The target was PTS sugar transporter subunit IIB from Amnibacterium.

Target sequence: MQILTVCGAGVGTSEILRVTAQRALQRLGIEAVVTATDAEHVAALADDAQVILATSEKIASIGRTYAQVIVVDNILDQAEVEAKLADALD

Starting nanobody, numbered sequentially along the chain: QLQLVESGGGLVQAGGSLRLSCTASGSSNAMGWFRQGPGKEREFVAVIRSSNGETFYVDSVKGRFTISRDNAKNTLYLQMNSLKSEDTAVYYCAAFLLVRGEWRLYWGKGTRVTVSS

Folding the sequences together gives this model.
Amino acid sequence: MQILTVCGAGVGTSEILRVTAQRALQRLGIEAVVTATDAEHVAALADDAQVILATSEKIASIGRTYAQVIVVDNILDQAEVEAKLADALD
Amino acid sequence: QLQLVESGGGLVQAGGSLRLSCTASGSSNAMGWFRQGPGKEREFVAVIRSSNGETFYVDSVKGRFTISRDNAKNTLYLQMNSLKSEDTAVYYCAAFLLVRGEWRLYWGKGTRVTVSS
């Protein structure tokens, strides 16, 4: 399973969201590959992804995709990300 | 405008230790360290959340590096133990701030760490 993260201030913030997601997946016992990306590259990577975690300001950058897009309000909120991933991947 | 000033870099033998510091001009939602090795992209090292002190590390430094913060001094630390040549990099302090629903990332100028064999 492939998961992308896309966040506001570029790859640095997408990396923080990736780490938050990776810890959430570990706690949920879900095996997935999480890749941080940016607005410029996310559309090209989305074809191979099942889930995209994004902040609201980056939704338009994703474009058309069959991946499930999950909006994250706070990239540092472990409980938010864990709950949203559990709901989406149940 | 949040300002970040790193210090503590230098030359150290493999197996040695260094402590990096970063003084911030204001508060933020999280602070962390990134590094850029020769010919590599900038990579995540560690982050600490301001609200609860929760920490995250890249796997390659777990058990060797410790991120911490002194709230009274508004200073971020990275204690680096058991240093390896692969840890040679410019280390950047970063601050993550949520402003009007948008995440902003502020960088320091970096401090160089060279690990000799």

All structures and binding outcomes here were computed, and none has been checked by experiment.

Round 1 tried E54Q in the binder's CDR2, where Glu54 formed salt bridges with the target's Arg23 and Arg27. Predicted binding by the variant trailed that of the running best, which was still the starting design. No reliable pose emerged for Gln54. Glutamine keeps the reach of glutamate but drops its charge, so the likely cost in this background was the pairing with the arginines.

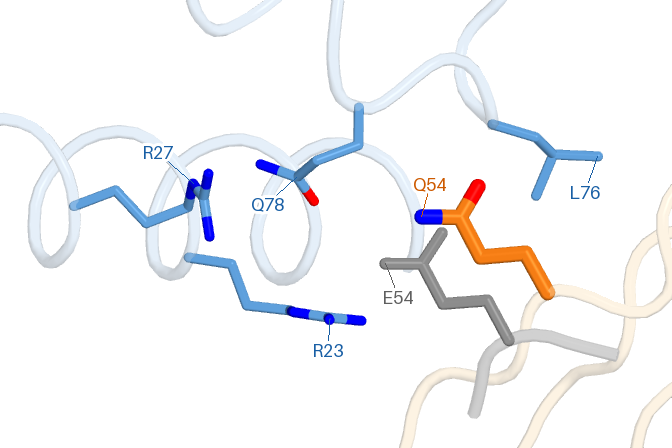
E54Q beside target Arg23, Arg27, Leu76 and Gln78, with the old side chain in gray, the new one in orange and target residues in blue. Only one of the repeated predictions is pictured each time, with dashes for its possible hydrogen bonds; the text counts only contacts that most of the models share.

Round 2 moved to CDR3 with L105H, replacing a leucine that rested against the target's helical Gly12 and Thr13. In this variant, the modelled association was about as strong as in the running best, and the replacement was not kept. His105 lay against target Ala9 and Thr13, apparently trading one small contact for another.

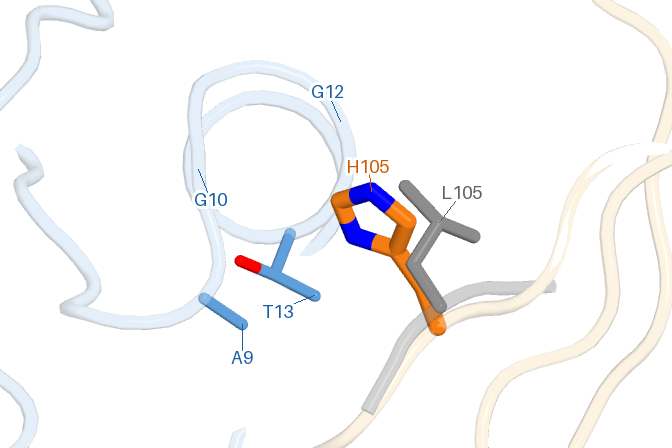
L105H with target Ala9, Gly10, Gly12 and Thr13.

Round 3 combined R49H+F96Y. In CDR2, Arg49 leaned on the target's Leu76 and hydrogen-bonded to its backbone, while Phe96 in CDR3 covered target Thr13 and Ile16. For this binder, the pair was predicted to hinder binding. Neither new side chain could be placed with confidence, and the loss could have come from either replacement or both.

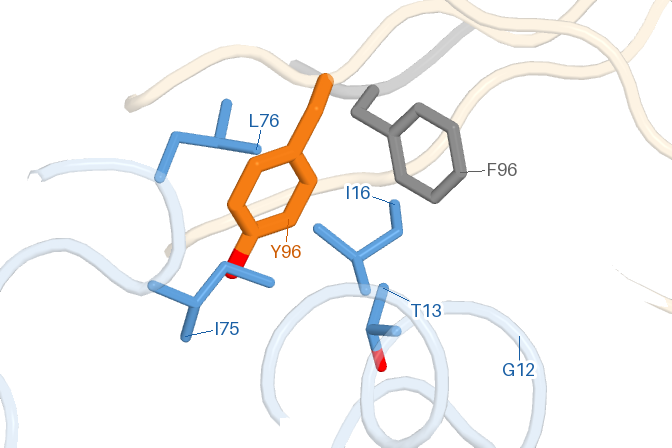
F96Y among target Gly12, Thr13, Ile16, Ile75 and Leu76.

Round 4, R49S+E54T, shortened both the binder arginine that held target Leu76 and the glutamate that paired with target Arg23 and Arg27. The computed consequence for complex formation was a loss. The variant had no dependable pose. Giving up the salt bridges would fit round 1, although the serine's share could not be separated out.

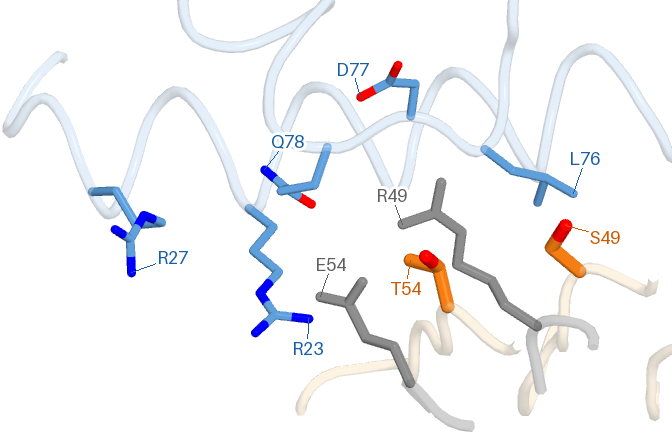
R49S+E54T near target Arg23, Arg27, Leu76, Asp77 and Gln78.

Round 5 tested R49N alone, again replacing the arginine that engaged the target's loop at Leu76. Relative to the running best, it strengthened the predicted association and was carried forward. Asn49 only grazed Leu76, so the contacts did not explain the gain. Possibly a compact, neutral amide was easier to accommodate beside this loop than a long, flexible cation.

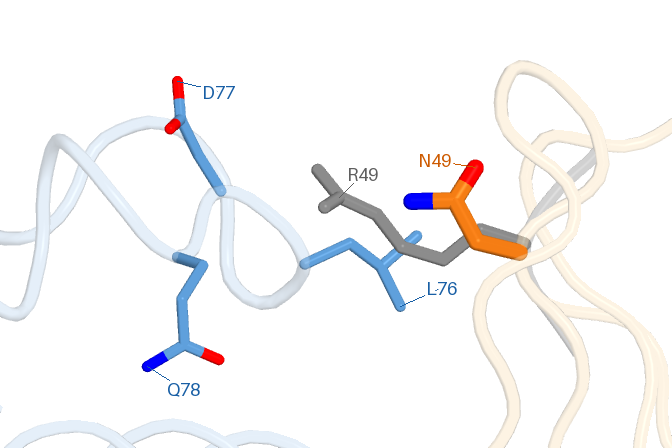
R49N next to target Leu76, Asp77 and Gln78.

Round 6 brought T55I+F96Q. The binder's Thr55, at the end of CDR2, scarcely reached target Arg23, whereas Phe96 sat against target Thr13 and Ile16. Predicted binding by the variant fell far behind that of the running best, and no trustworthy pose was obtained. A polar amide would be a poor substitute for a phenyl ring against isoleucine, though T55I may also have contributed.

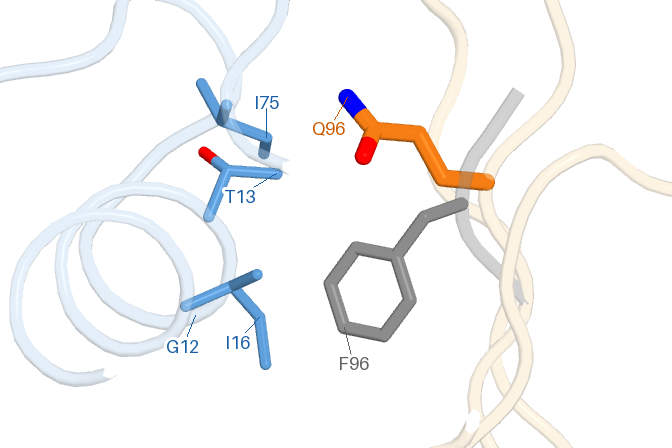
F96Q, with the variant laid onto the earlier design's pose, beside target Gly12, Thr13, Ile16 and Ile75.

Round 7 paired F56Y+F96L. Phe56, just beyond the binder's CDR2, lay across target Val19 and Arg23, and Phe96 met Thr13 and Ile16 on the same helix. In this variant, the interaction was expected to be about as strong as in the running best, which stayed in place. Tyr56 kept its packing and added a hydrogen bond to target Gln78, while Leu96 shifted to target Ile75 and Leu76. The binder's Trp103 gained a hydrogen bond to the backbone of target Asp73 but left Cys7, and binder Val47 lost target Ile16. These gains and losses plausibly cancelled.

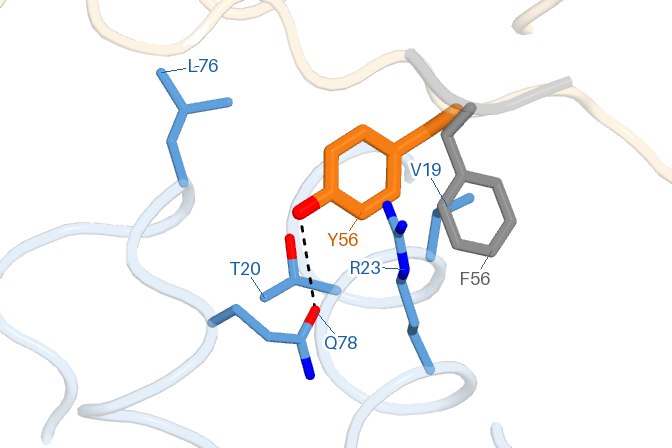
F56Y with target Val19, Thr20, Arg23, Leu76 and Gln78.

Round 8 made the replacement E54I, at a glutamate that by now had a salt bridge only to target Arg23. For this binder, it was predicted to hinder binding. Ile54 found no stable partner, and the framework residue Phe44 lost its contact with target Glu15. A branched hydrocarbon presumably had nothing to offer in place of the polar interaction.

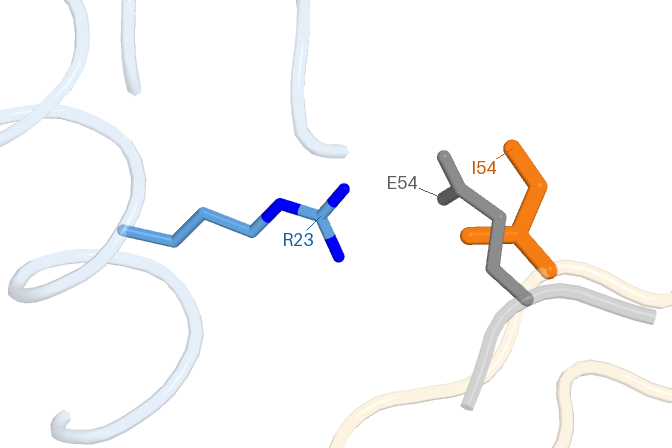
E54I beside target Arg23.

Round 9 tried A30G in CDR1, removing a methyl group from a residue that touched target Leu76. The modelled result was a gain in complex formation, and A30G joined R49N in the running best. Gly30 itself hardly met Leu76, but the binder's Asn49 now hydrogen-bonded to that residue's backbone, and framework Phe34 settled against target Glu15 and Ile16. The extra room or backbone freedom of glycine probably let the neighboring surface seat more closely.

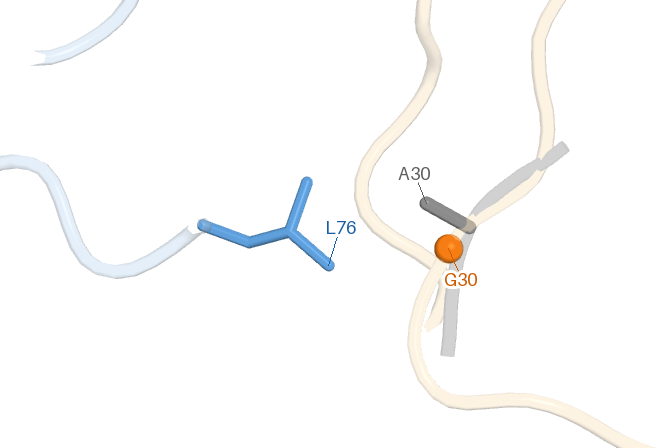
A30G beside target Leu76.

Round 10 tested F96Y by itself, adding a hydroxyl to the binder ring that covered target Thr13 and Ile16. Relative to the running best, it greatly weakened the predicted association. Tyr96 kept Thr13 but exchanged Ile16 for Ile75. Binder Val47 picked up target Leu76, yet Phe34 lost target Glu15 and Ile16, and Trp103 lost target Cys7. The hydroxyl seemed to fit badly in this largely nonpolar space, disturbing packing well beyond its own position.

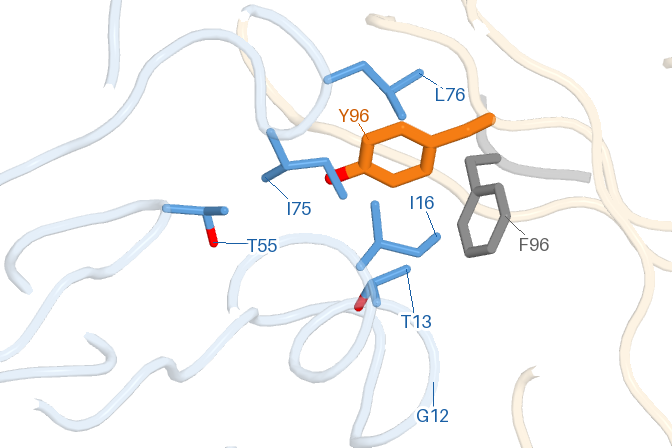
F96Y surrounded by target Gly12, Thr13, Ile16, Thr55, Ile75 and Leu76.

Round 11 combined N49I+L105K, changing the asparagine bonded to the backbone of target Leu76 and the leucine lying on target Gly12 and Thr13. Computed binding by the variant trailed that of the running best by a wide margin, and its pose was uncertain. An isoleucine side chain cannot make that hydrogen bond, and lysine would bring a charge to an uncharged patch, so either could have been responsible.

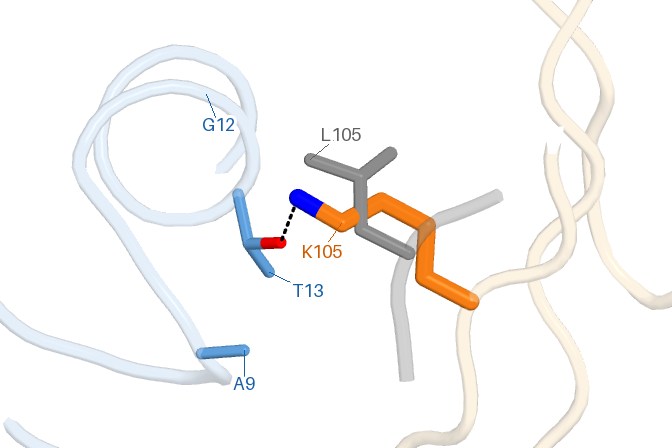
L105K near target Ala9, Gly12 and Thr13.

Round 12 introduced N29F in CDR1, where Asn29 only brushed target Leu76. In this variant, the predicted association was far weaker than in the running best. Phe29 made just glancing contact with target Asn74 and Leu76, while binder Trp103 came off Leu76 and Phe34 came off target Glu15. The bulky ring appeared to unsettle its neighbors without finding a seat of its own.

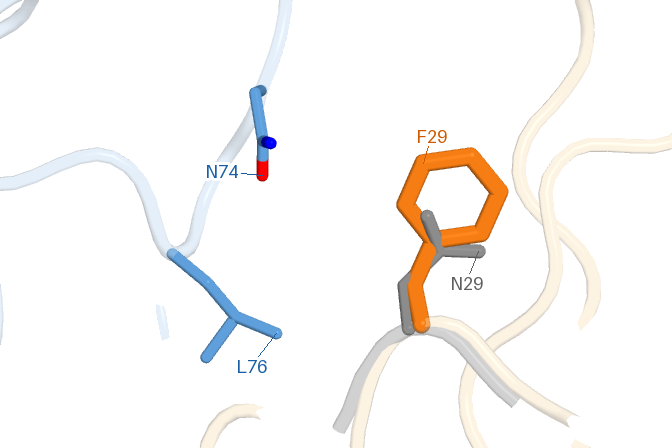
N29F alongside target Asn74 and Leu76.

Round 13, F96W, enlarged the CDR3 ring that faced target Thr13 and Ile16. For this binder, the replacement was computed to hinder binding. Trp96 retained both contacts, added target Ile75 and hydrogen-bonded to Thr13, but binder Trp103 lost target Cys7 and Leu105 lost Thr13. The indole likely made its extra contacts by crowding the rest of CDR3, a reason to judge a replacement by the whole interface.

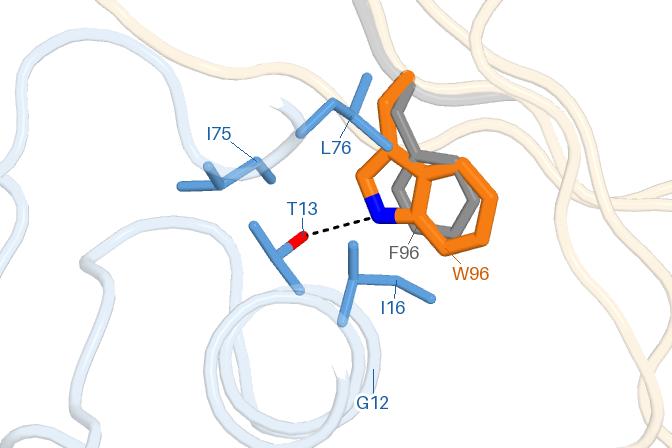
F96W among target Gly12, Thr13, Ile16, Ile75 and Leu76.

Round 14 tried T55Q, at a binder threonine in marginal contact with target Arg23. It made essentially no difference to predicted complex formation and was not retained. Gln55 formed a hydrogen bond to Arg23 through its own backbone, which suggested that the new side chain had little to do.

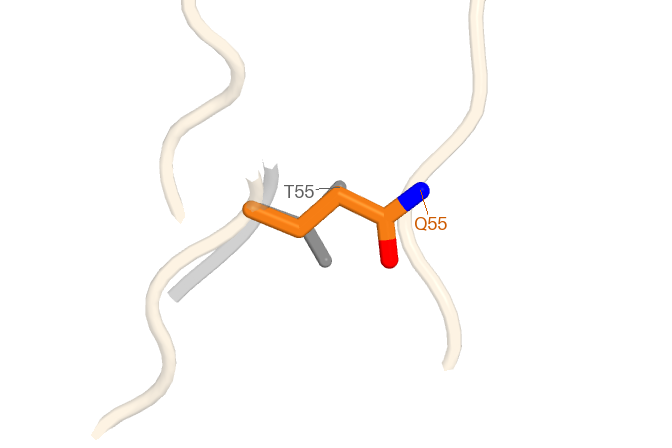
T55Q, with no target residue close enough to be drawn.

Round 15 paired F56Y+R104Y. The binder's Phe56 rested on target Val19 and Arg23, and Arg104 in CDR3 just skimmed target Ala9. Relative to the running best, the pair left the modelled association about the same, and neither replacement was kept. Both tyrosines reproduced the old contacts, consistent with the ring doing the work at position 56 and with position 104 lying at the rim.

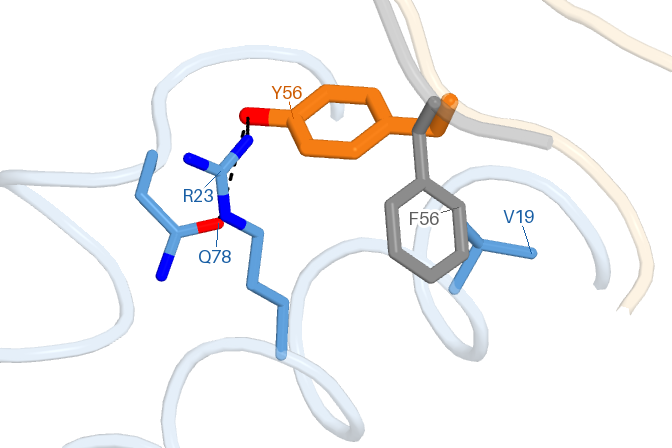
F56Y next to target Val19, Arg23 and Gln78.

Round 16 combined E54Q+L105N. By this stage the binder's Glu54 only grazed target Arg23 and Gln78, while Leu105 still lay on target Gly12 and Thr13. Predicted binding by the variant surpassed that of the running best, and both replacements were carried forward. Gln54 hydrogen-bonded to Gln78, and Asn105 stayed against Thr13. Neither could be credited alone, but the contrast with round 1 was instructive: E54Q no longer had salt bridges to sacrifice, which may be why it was now affordable.

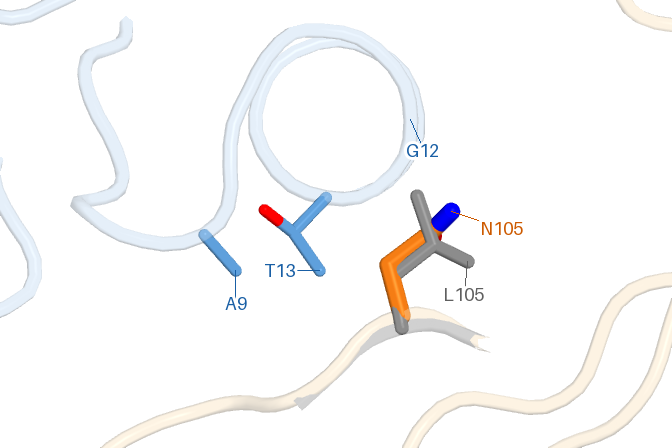
L105N with target Ala9, Gly12 and Thr13.

Round 17 tested G30R+F56R, replacing the binder glycine that just reached target Leu76 and the ring spanning target Val19 and Arg23. In this variant, the association was expected to be far weaker than in the running best, and no convincing pose was found. Arg30 could have crowded Leu76, and Arg56 would have put a positive charge beside Arg23, but their effects were not separated.

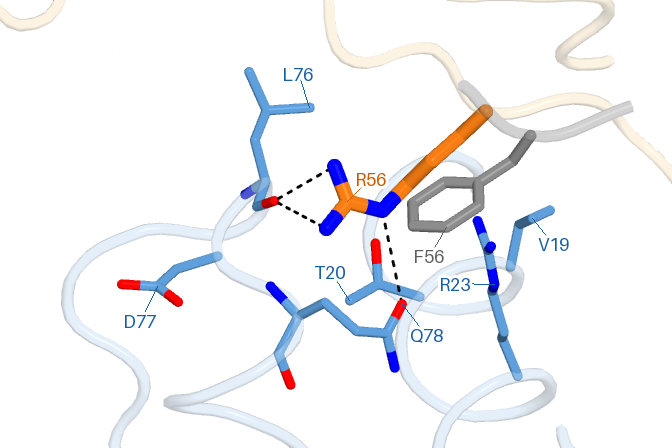
F56R near target Val19, Thr20, Arg23, Leu76, Asp77 and Gln78.

The best design of the series was the one from round 16, carrying A30G+R49N+E54Q+L105N. Its predicted binding ranked far above that of the start, and its interface was modelled with confidence.

Final sequence: QLQLVESGGGLVQAGGSLRLSCTASGSSNGMGWFRQGPGKEREFVAVINSSNGQTFYVDSVKGRFTISRDNAKNTLYLQMNSLKSEDTAVYYCAAFLLVRGEWRNYWGKGTRVTVSS

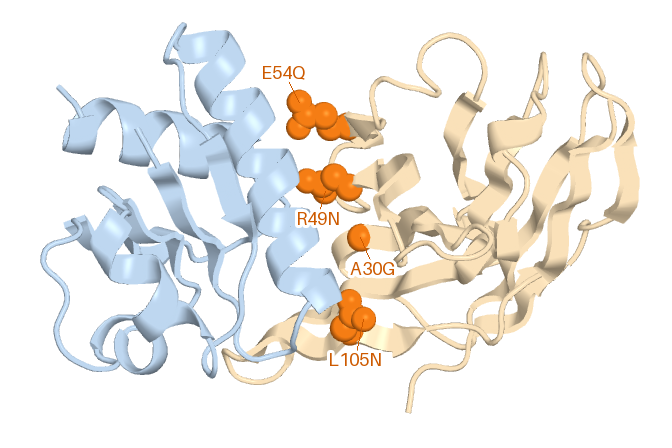
The whole final complex, with the target in pale blue, the binder in pale orange and the side chains that differ from the start as orange spheres.

Taken together, the predictions favored a nonpolar, largely aromatic binder face along the target helix from Thr13 to Arg23, supplied by Phe34, Phe44, Val47, Phe56 and Phe96. Position 96 was best left as phenylalanine: tyrosine and tryptophan each lost ground, and leucine held level in its one test, alongside F56Y. Position 56 appeared to accept either phenylalanine or tyrosine. The binder's Trp103, never varied, covered target Cys7, Thr55 and the loop from Asn74 to Leu76, and hydrogen-bonded to the backbone of Asp73.

Around that core, the predictions favored glycine at binder position 30 and asparagine at 49, the latter bonding to the backbone of target Leu76. Position 54 did best with a polar side chain matched to its available partner: glutamate while it paired with the target's arginines, and glutamine, together with Asn105, when it could reach target Gln78. Positions 55, 104 and 105 each tolerated some change. The things to avoid were bulk at binder position 29, a larger ring at 96, a hydrocarbon at 54 and, less certainly because they came only in pairs, new positive charges at 30, 56 or 105.